# Side-chain requirements of a minibinder for a HIRAN domain

The target was a HIRAN domain protein from Selenomonas: MQLTKGMPSALVGAWGGDTLPPAPFAQEIYLTHFPIAGAYYVEGWGDLVKDMRAGDMLNLLREPENEHDTYAIKVVDAAQKKLGYMPRRMNHIPARLMDAGKLLYVKITQVDADDLVMELDLFLRE

The starting design was a 91-residue minibinder: DDDEDDEYRRQQFQMLFALFEYLIQKYFRRNGNGGDDSEIVAALSLWREFLKLYREYEEDNDGDFSDDEYKRFFDIADEFLAFLLRRDRRR

Backbone model:
């Protein structure tokens, strides 16, 4: 078997096939899943999230001035009130993307106001 | 390593692989089959070989990487991410 010079045909086929989103629409890319960190330290957290449901979108804000983690990323509500953080163990790549101007956001997959639980899916938008 | 969790290590690679798939797909949508860009073709071939080695190593070790092995694979993947992000920049 000989490889043709230039583009590997298997890679072109796999990435150029029917798995691509429609060209005229912004692409939403699932990156990973994480539990919110630091909800325990947010006063009134349960009240802040009581009307939130699975499928709701939340915004992310970089906090590079954070004295404990220069890669810190806050999870915030529509009023930019802090709900917690992206866990520091996995925030390095997302922080680099945001600092490079990429739009990241999350969607709630599970929330429990009483148990201080929020599970989130991370997305990149073109 | 006291900060590492096998689940978070796997999640980091899952993020990198999703990003690579996206950036590579975006490149081909903008440029067709790559045309005369021999650097992207070479980089994709090396990345494919890296993926084969990573999967073989993961399979042989049941996903139980040492911290040093994890760092080596992560550093290679992170440099490839940087390469793809540079090619994604506008003009």
């Amino acid at each position: 078997m000989q490889l043709t010079k230039g583009m590997p045909s298997a890679l072109v086929g796999a990435w150029g096939g029917d798995t691509l989103p429609p060209a005229p629409f912004a692409q939403e890319i699932y990156l990973t899943h994480f539990p919110i960190a630091g909800a325990y330290y947010v006063e009134g957290w349960g009240d802040l999230v009581k009307d939130m449901r699975a499928g709701d979108m939340l915004n992310l804000l970089r906090e590079p001035e954070n004295e404990h983690d220069t890669y810190a990323i806050k999870v915030v509500d529509a009023a930019q009130k802090k709900l917690g953080y992206m866990p520091r163990r996995m925030n390095h790549i997302p922080a680099r993307l945001m600092d490079a101007g990429k739009l990241l956001y999350v969607k709630i997959t599970q929330v429990d106001a009483d148990d201080l639980v929020m599970e989130l899916d991370l997305f990149l938008r073109e | 390593d006291d900060d590492e969790d096998d689940e978070y290590r796997r999640q980091q690679f899952q993020m990198l692989f999703a990003l690579f798939e996206y950036l590579i797909q975006k490149y081909f949508r903008r440029n067709g089959n790559g045309g005369d860009d021999s650097e992207i073709v070479a980089a994709l071939s090396l990345w494919r070989e890296f993926l084969k080695l990573y999967r073989e190593y993961e399979e042989d070790n049941d996903g139980d990487f040492s911290d040093d092995e994890y760092k080596r694979f992560f550093d290679i993947a992170d440099e490839f991410l940087a390469f793809l992000l540079r090619r994604d920049r506008r003009r």

The site comprised target strand residues, including Ile29 to His33, a helix carrying Ile93, Pro94, Arg96 and Leu97, and loops bearing Arg89, Met90, Lys102 and Glu126. Binder helices 1 and 3 lay across it. All structures and binding effects here were computed and would need experimental confirmation.

Each mutant was compared with the parent sequence, the best design up to that point. Mutations always refer to the binder.

## Mutant 1: I24L, K26L, R29A, G34K

With these mutations, predicted recognition of the target deteriorated sharply. In the parent's helix 1, Ile24 had touched target Trp15, Arg29 had met target Ala23, and Lys26 had lain near the like-charged target Lys102. Loop residue Gly34 had no regular partner. No reliable binding arrangement emerged, and no single mutation could be blamed.

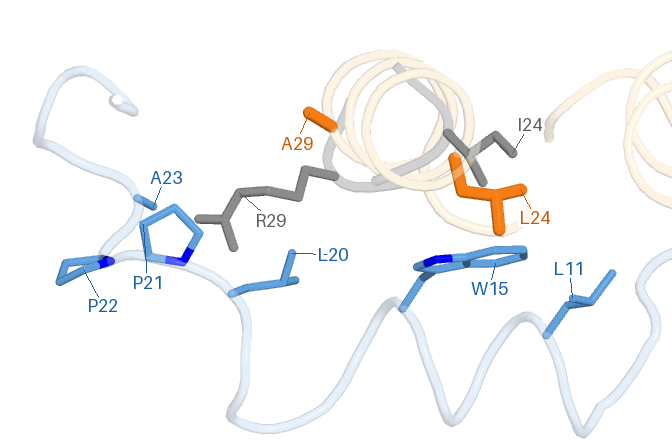
R29A and I24L overlaid on the parent's pose near target Trp15, Leu20 and Ala23, with old side chains gray, new ones orange and target residues blue. Dashes in these pictures mark polar contacts in a single prediction; the text follows the consensus of the predictions, so the two can differ.

## Mutant 2: A82D

For predicted binding, A82D was neutral. Ala82 in helix 3 had only grazed target Arg96, whereas aspartate formed a salt bridge with it. Exposed ion pairs often gain little over their interactions with water, which may explain the result.

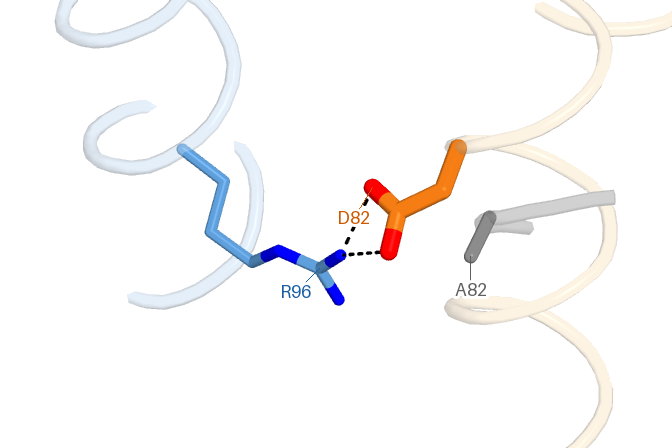
A82D beside target Arg96.

## Mutant 3: M15Y

What M15Y produced was much weaker predicted binding. Met15 in helix 1 had nestled among target Leu31, Thr32, Met90 and Pro94. The tyrosine mutant could not be placed with confidence, perhaps because a rigid ring could not follow the contours that flexible methionine fitted.

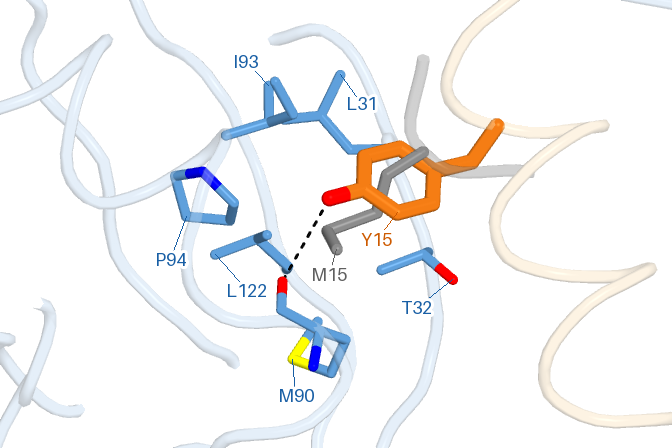
M15Y among target Leu31, Thr32, Met90 and Pro94.

## Mutant 4: D3E, M15L, L44T, D88A

When these mutations were made, modelled recognition fell steeply, leaving no dependable pose. Asp3 and Leu44 had lacked steady partners, but branched leucine replaced the well-packed Met15, and alanine removed the Asp88 salt bridge to target Lys102. Either change could have mattered.

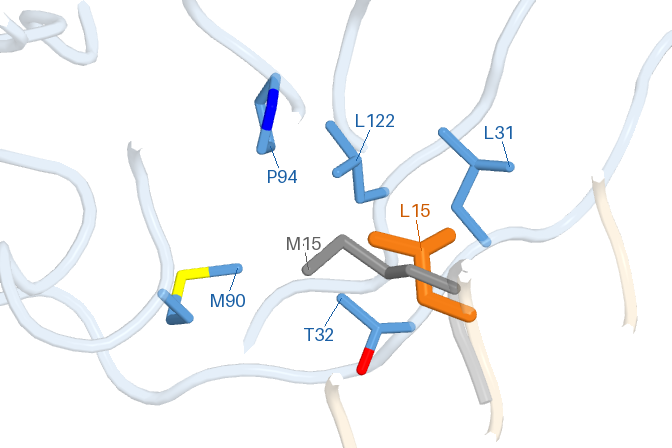
M15L overlaid on the parent's pose near target Leu31, Thr32, Met90 and Pro94.

## Mutant 5: Q11L, Y22H, D78E, A82D

For predicted binding, this combination was beneficial, and it became the parent sequence. In helix 1, Gln11 had hydrogen-bonded to the target His33 backbone; Leu11 instead rested against His33 and made a backbone hydrogen bond with target Thr32. His22 kept tyrosine's contact with target Ile29 and hydrogen bond to Glu126, but no longer reached Leu124.

In helix 3, Glu78 retained the salt bridge to target Arg96 and added a hydrogen bond to target His92, while Asp82 also paired with Arg96. As the binder shifted, its Met15 left target Met90, its Gln12 moved against that residue, and its Met15 and Leu81 met target Ile93. A82D alone had been neutral, but credit could not otherwise be divided.

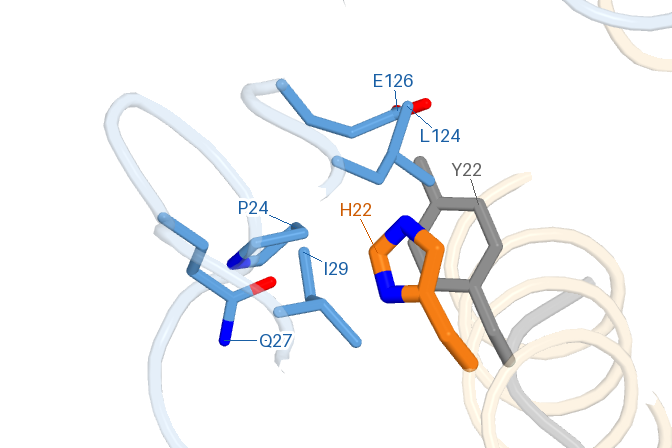
Y22H near target Ile29, Leu124 and Glu126.

## Mutant 6: L81Q

L81Q produced far weaker computed binding. Leu81 in helix 3 had leaned on target Ile93. Glutamine kept that contact, hydrogen-bonded to the Ile93 backbone and reached target Arg96. The added contacts probably did not repay the cost of putting a polar amide against a hydrophobic surface.

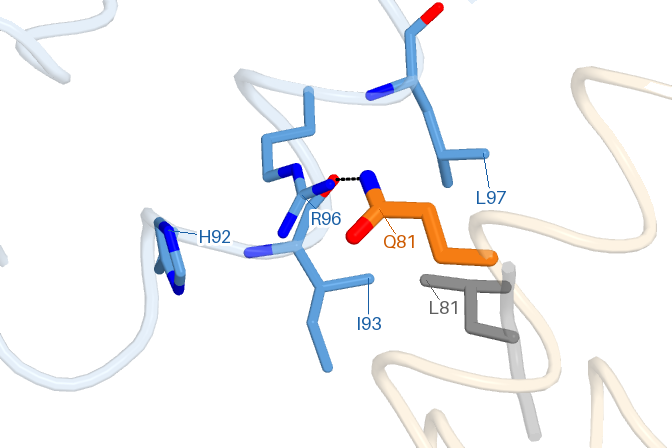
L81Q beside target Ile93 and Arg96.

## Mutant 7: D5E

With D5E, predicted recognition continued essentially unaltered. Either acid, early in helix 1, formed a salt bridge with target Arg89, suggesting that length mattered little. In the shifted pose, binder Trp47 reached target Leu11, while binder His22 lost its hydrogen bond to target Glu126.

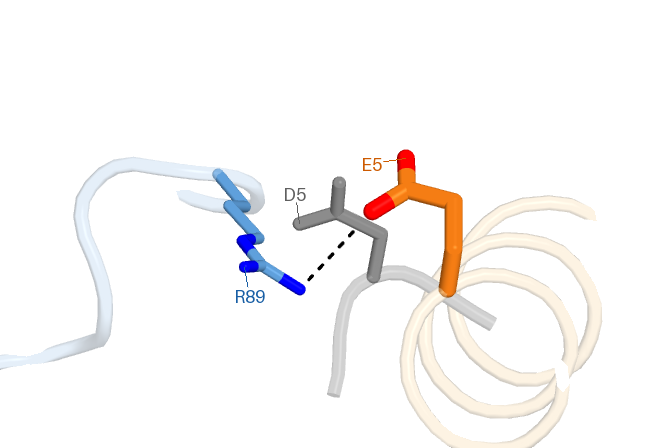
D5E beside target Arg89.

## Mutant 8: D5E, A18N, L19F, R89K

For modelled binding, these mutations were detrimental. Ala18 in helix 1 had sat against target Leu31; asparagine stayed there and added hydrogen bonds to the target backbone at Tyr30 and Leu31. Phe19 kept leucine's contact with target Leu97 but exchanged Leu31 for Leu124. Glu5 preserved its salt bridge, and binder position 89 remained unengaged. Extra bulk at 18 or 19 was a plausible, untested cause.

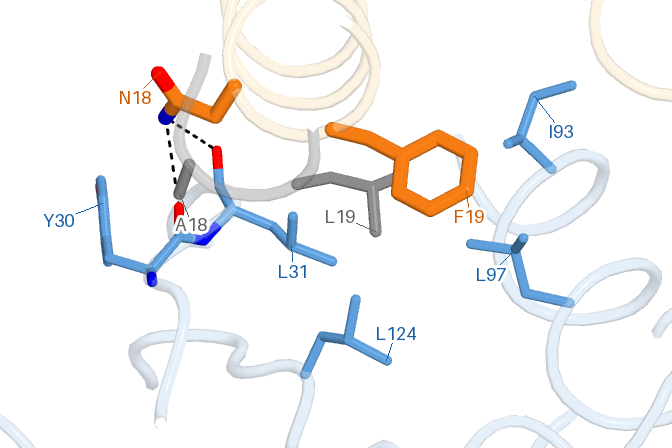
A18N and L19F near target Tyr30, Leu31, Leu97 and Leu124.

## Mutant 9: L19V

What L19V produced was little change in predicted binding. Valine still touched target Leu31 and Leu97, and binder Trp47 gained contact with target Leu11. A smaller aliphatic side chain apparently sufficed, but the parent was retained.

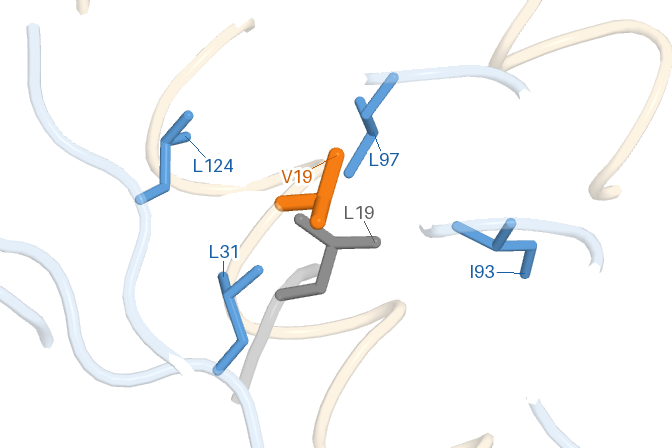
L19V near target Leu31 and Leu97.

## Mutant 10: L11R, Q25A, R48K, L85E

After these mutations, predicted recognition deteriorated greatly, and no credible pose remained. Binder Leu11 had engaged target Thr32 and His33, and Leu85 in helix 3 had covered target Leu97, Ala100 and Lys102. Gln25 and Arg48 had made little or no contact. Replacing the interface leucines with charged residues was the likeliest cause, although neither was tested alone.

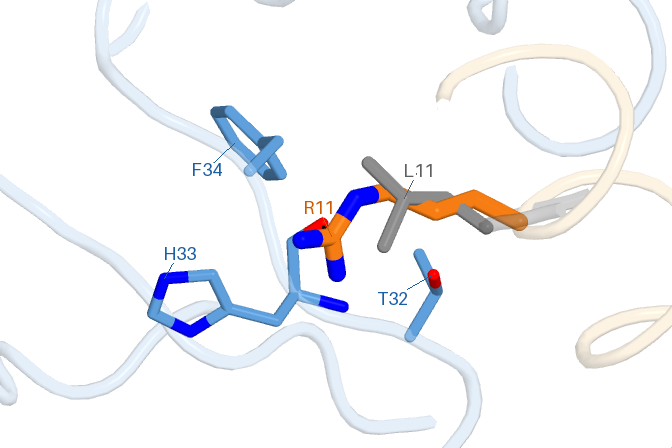
L11R beside target Thr32, His33 and Phe34.

## Mutant 11: F20A

For computed binding, F20A was beneficial, and it was carried into the parent sequence. Neither phenylalanine nor alanine at this helix 1 position steadily touched the target, so contacts did not explain the gain. The pose shifted, possibly reflecting altered packing within the binder.

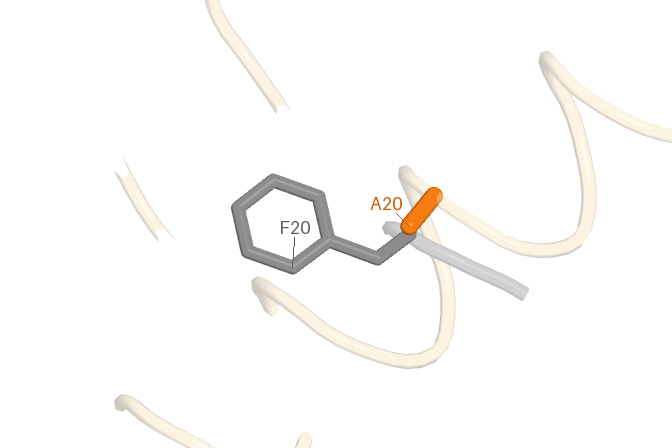
F20A, with no target residue close enough to be drawn.

## Mutant 12: R87A

R87A produced much weaker predicted binding. Position 87 in helix 3 had no lasting target contact before or after. However, the binder moved and its Leu19 lost target Leu31, suggesting an indirect effect whose origin was unclear.

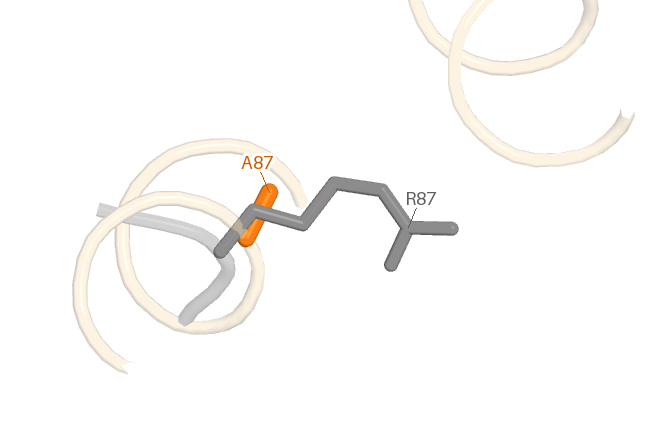
R87A with the parent overlaid on the new pose and no target residue near enough to draw.

## Mutant 13: Y8E, L19A, Q25K, F28L

With these helix 1 mutations, modelled recognition declined severely. Tyr8 had spread across target Pro35, Pro87, Arg89 and Met90; glutamate kept only Arg89, now through a salt bridge. Ala19 retained target Leu97 but lost Leu31. Lys25 brushed target Trp15 and Leu20, while position 28 stayed unengaged.

Despite some new packing elsewhere, binder Leu11 and Gln14 lost their interactions with the target strand. Reduced hydrophobic coverage at 8 and 19 probably contributed.

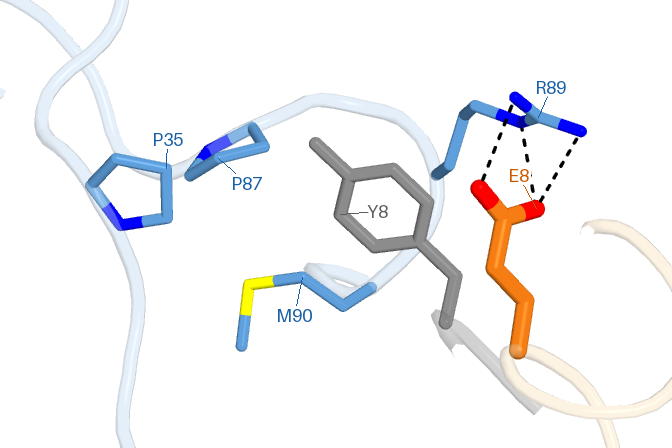
Y8E near target Pro35, Pro87, Arg89 and Met90.

## Mutant 14: L44M

For predicted binding, L44M was neutral and was not kept. Leu44 in helix 2 had no consistent partner, whereas methionine reached target Leu11. This contact outside the main site seemed to add little.

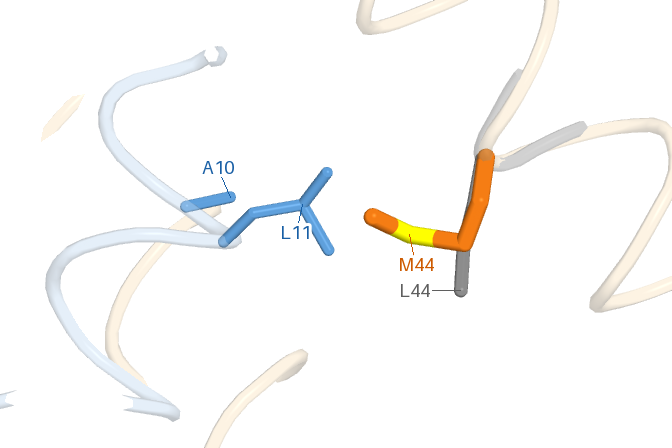
L44M near target Ala10 and Leu11, with the parent overlaid on the new pose.

## Mutant 15: E4D

What E4D produced was roughly unaltered computed binding. Glu4 in helix 1 had just skimmed target Arg89, and the shorter aspartate lost that touch, while binder Arg29 gained a hydrogen bond to target Gln27. Both changes appeared peripheral.

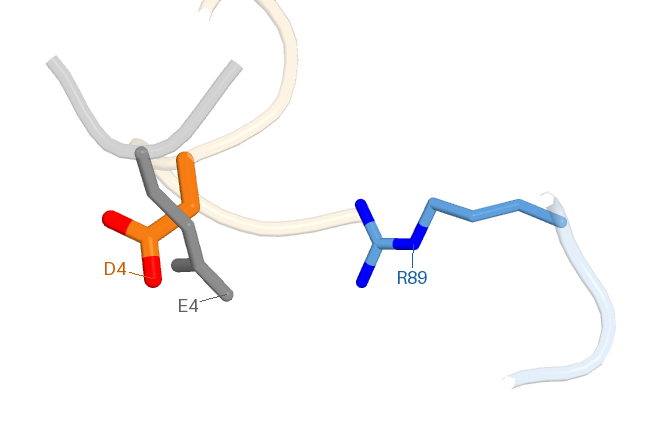
E4D near target Arg89.

## Mutant 16: H22D

Once H22D was made, predicted recognition worsened drastically, with no trustworthy pose. His22, like the original tyrosine, had offered a ring to target Ile29 and a hydrogen bond to Glu126. Aspartate lacked the ring and would probably have been repelled by that glutamate.

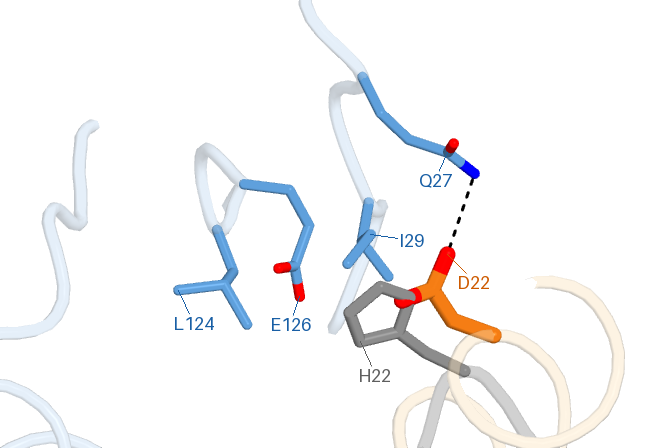
H22D near target Ile29 and Glu126.

## Mutant 17: L11H, Q14K, Q25Y, F28I

For modelled binding, these helix 1 mutations were strongly detrimental, and the complex became uncertain. Binder Leu11 had contacted target Thr32 and His33, and Gln14 had hydrogen-bonded to target Tyr30. Gln25 and Phe28 had lacked stable partners. Disruption along the target strand was plausible but was not isolated.

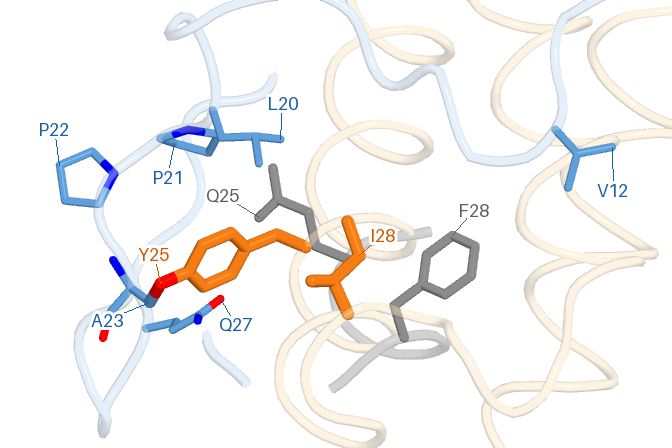
Q25Y and F28I near target Val12, Leu20, Ala23 and Gln27.

## Mutant 18: D5E, L44F, F50L, L81V

This combination produced weaker predicted binding. Glu5 kept the salt bridge to target Arg89. In helix 2, Phe44 barely reached target Trp15 and position 50 remained unengaged. Val81 lost leucine's contact with target Ile93, and binder Gln14 traded its hydrogen bond to target Tyr30 for contact with Thr32. Valine may have been too short, although the other mutations could have contributed.

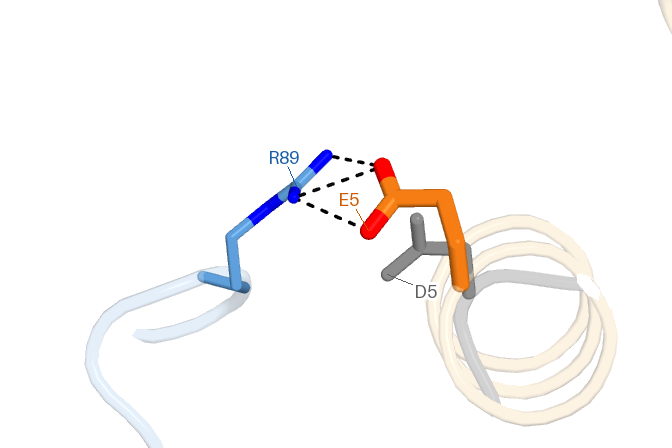
D5E next to target Arg89.

## The final design and the target's preferences

The best design was mutant 11, carrying Q11L, F20A, Y22H, D78E and A82D. Its predicted binding was far better than the starting design's, and its interface was modelled with confidence.

Its sequence was: DDDEDDEYRRLQFQMLFALAEHLIQKYFRRNGNGGDDSEIVAALSLWREFLKLYREYEEDNDGDFSDDEYKRFFDIAEEFLDFLLRRDRRR

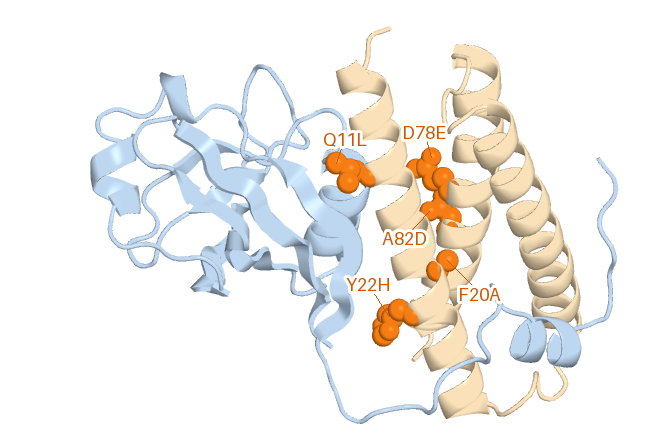
The final complex, with the target pale blue, the binder pale orange and side chains differing from the start as orange spheres.

The predictions favored a hydrophobic center: flexible Met15 against target Leu31, Thr32 and Pro94, leucine or valine at 19 against target Leu31 and Leu97, and Leu81 against target Ile93. Binder Tyr8, Leu11, Leu16, Ala18 and Leu85 extended this surface, although none was varied alone.

At the edges, the favored design placed a hydrogen-bonding ring at 22 beside target Ile29 and Glu126, Gln14 beside target Tyr30, and acids at 5 for target Arg89, at 78 and 82 for Arg96, and at 88 for Lys102. Away from the interface, the predictions preferred alanine to phenylalanine at binder position 20 and arginine to alanine at 87.

They disfavored tyrosine at 15, aspartate at 22 and glutamine at 81, and an added salt bridge or hydrogen bond did not appear to compensate for lost hydrophobic character.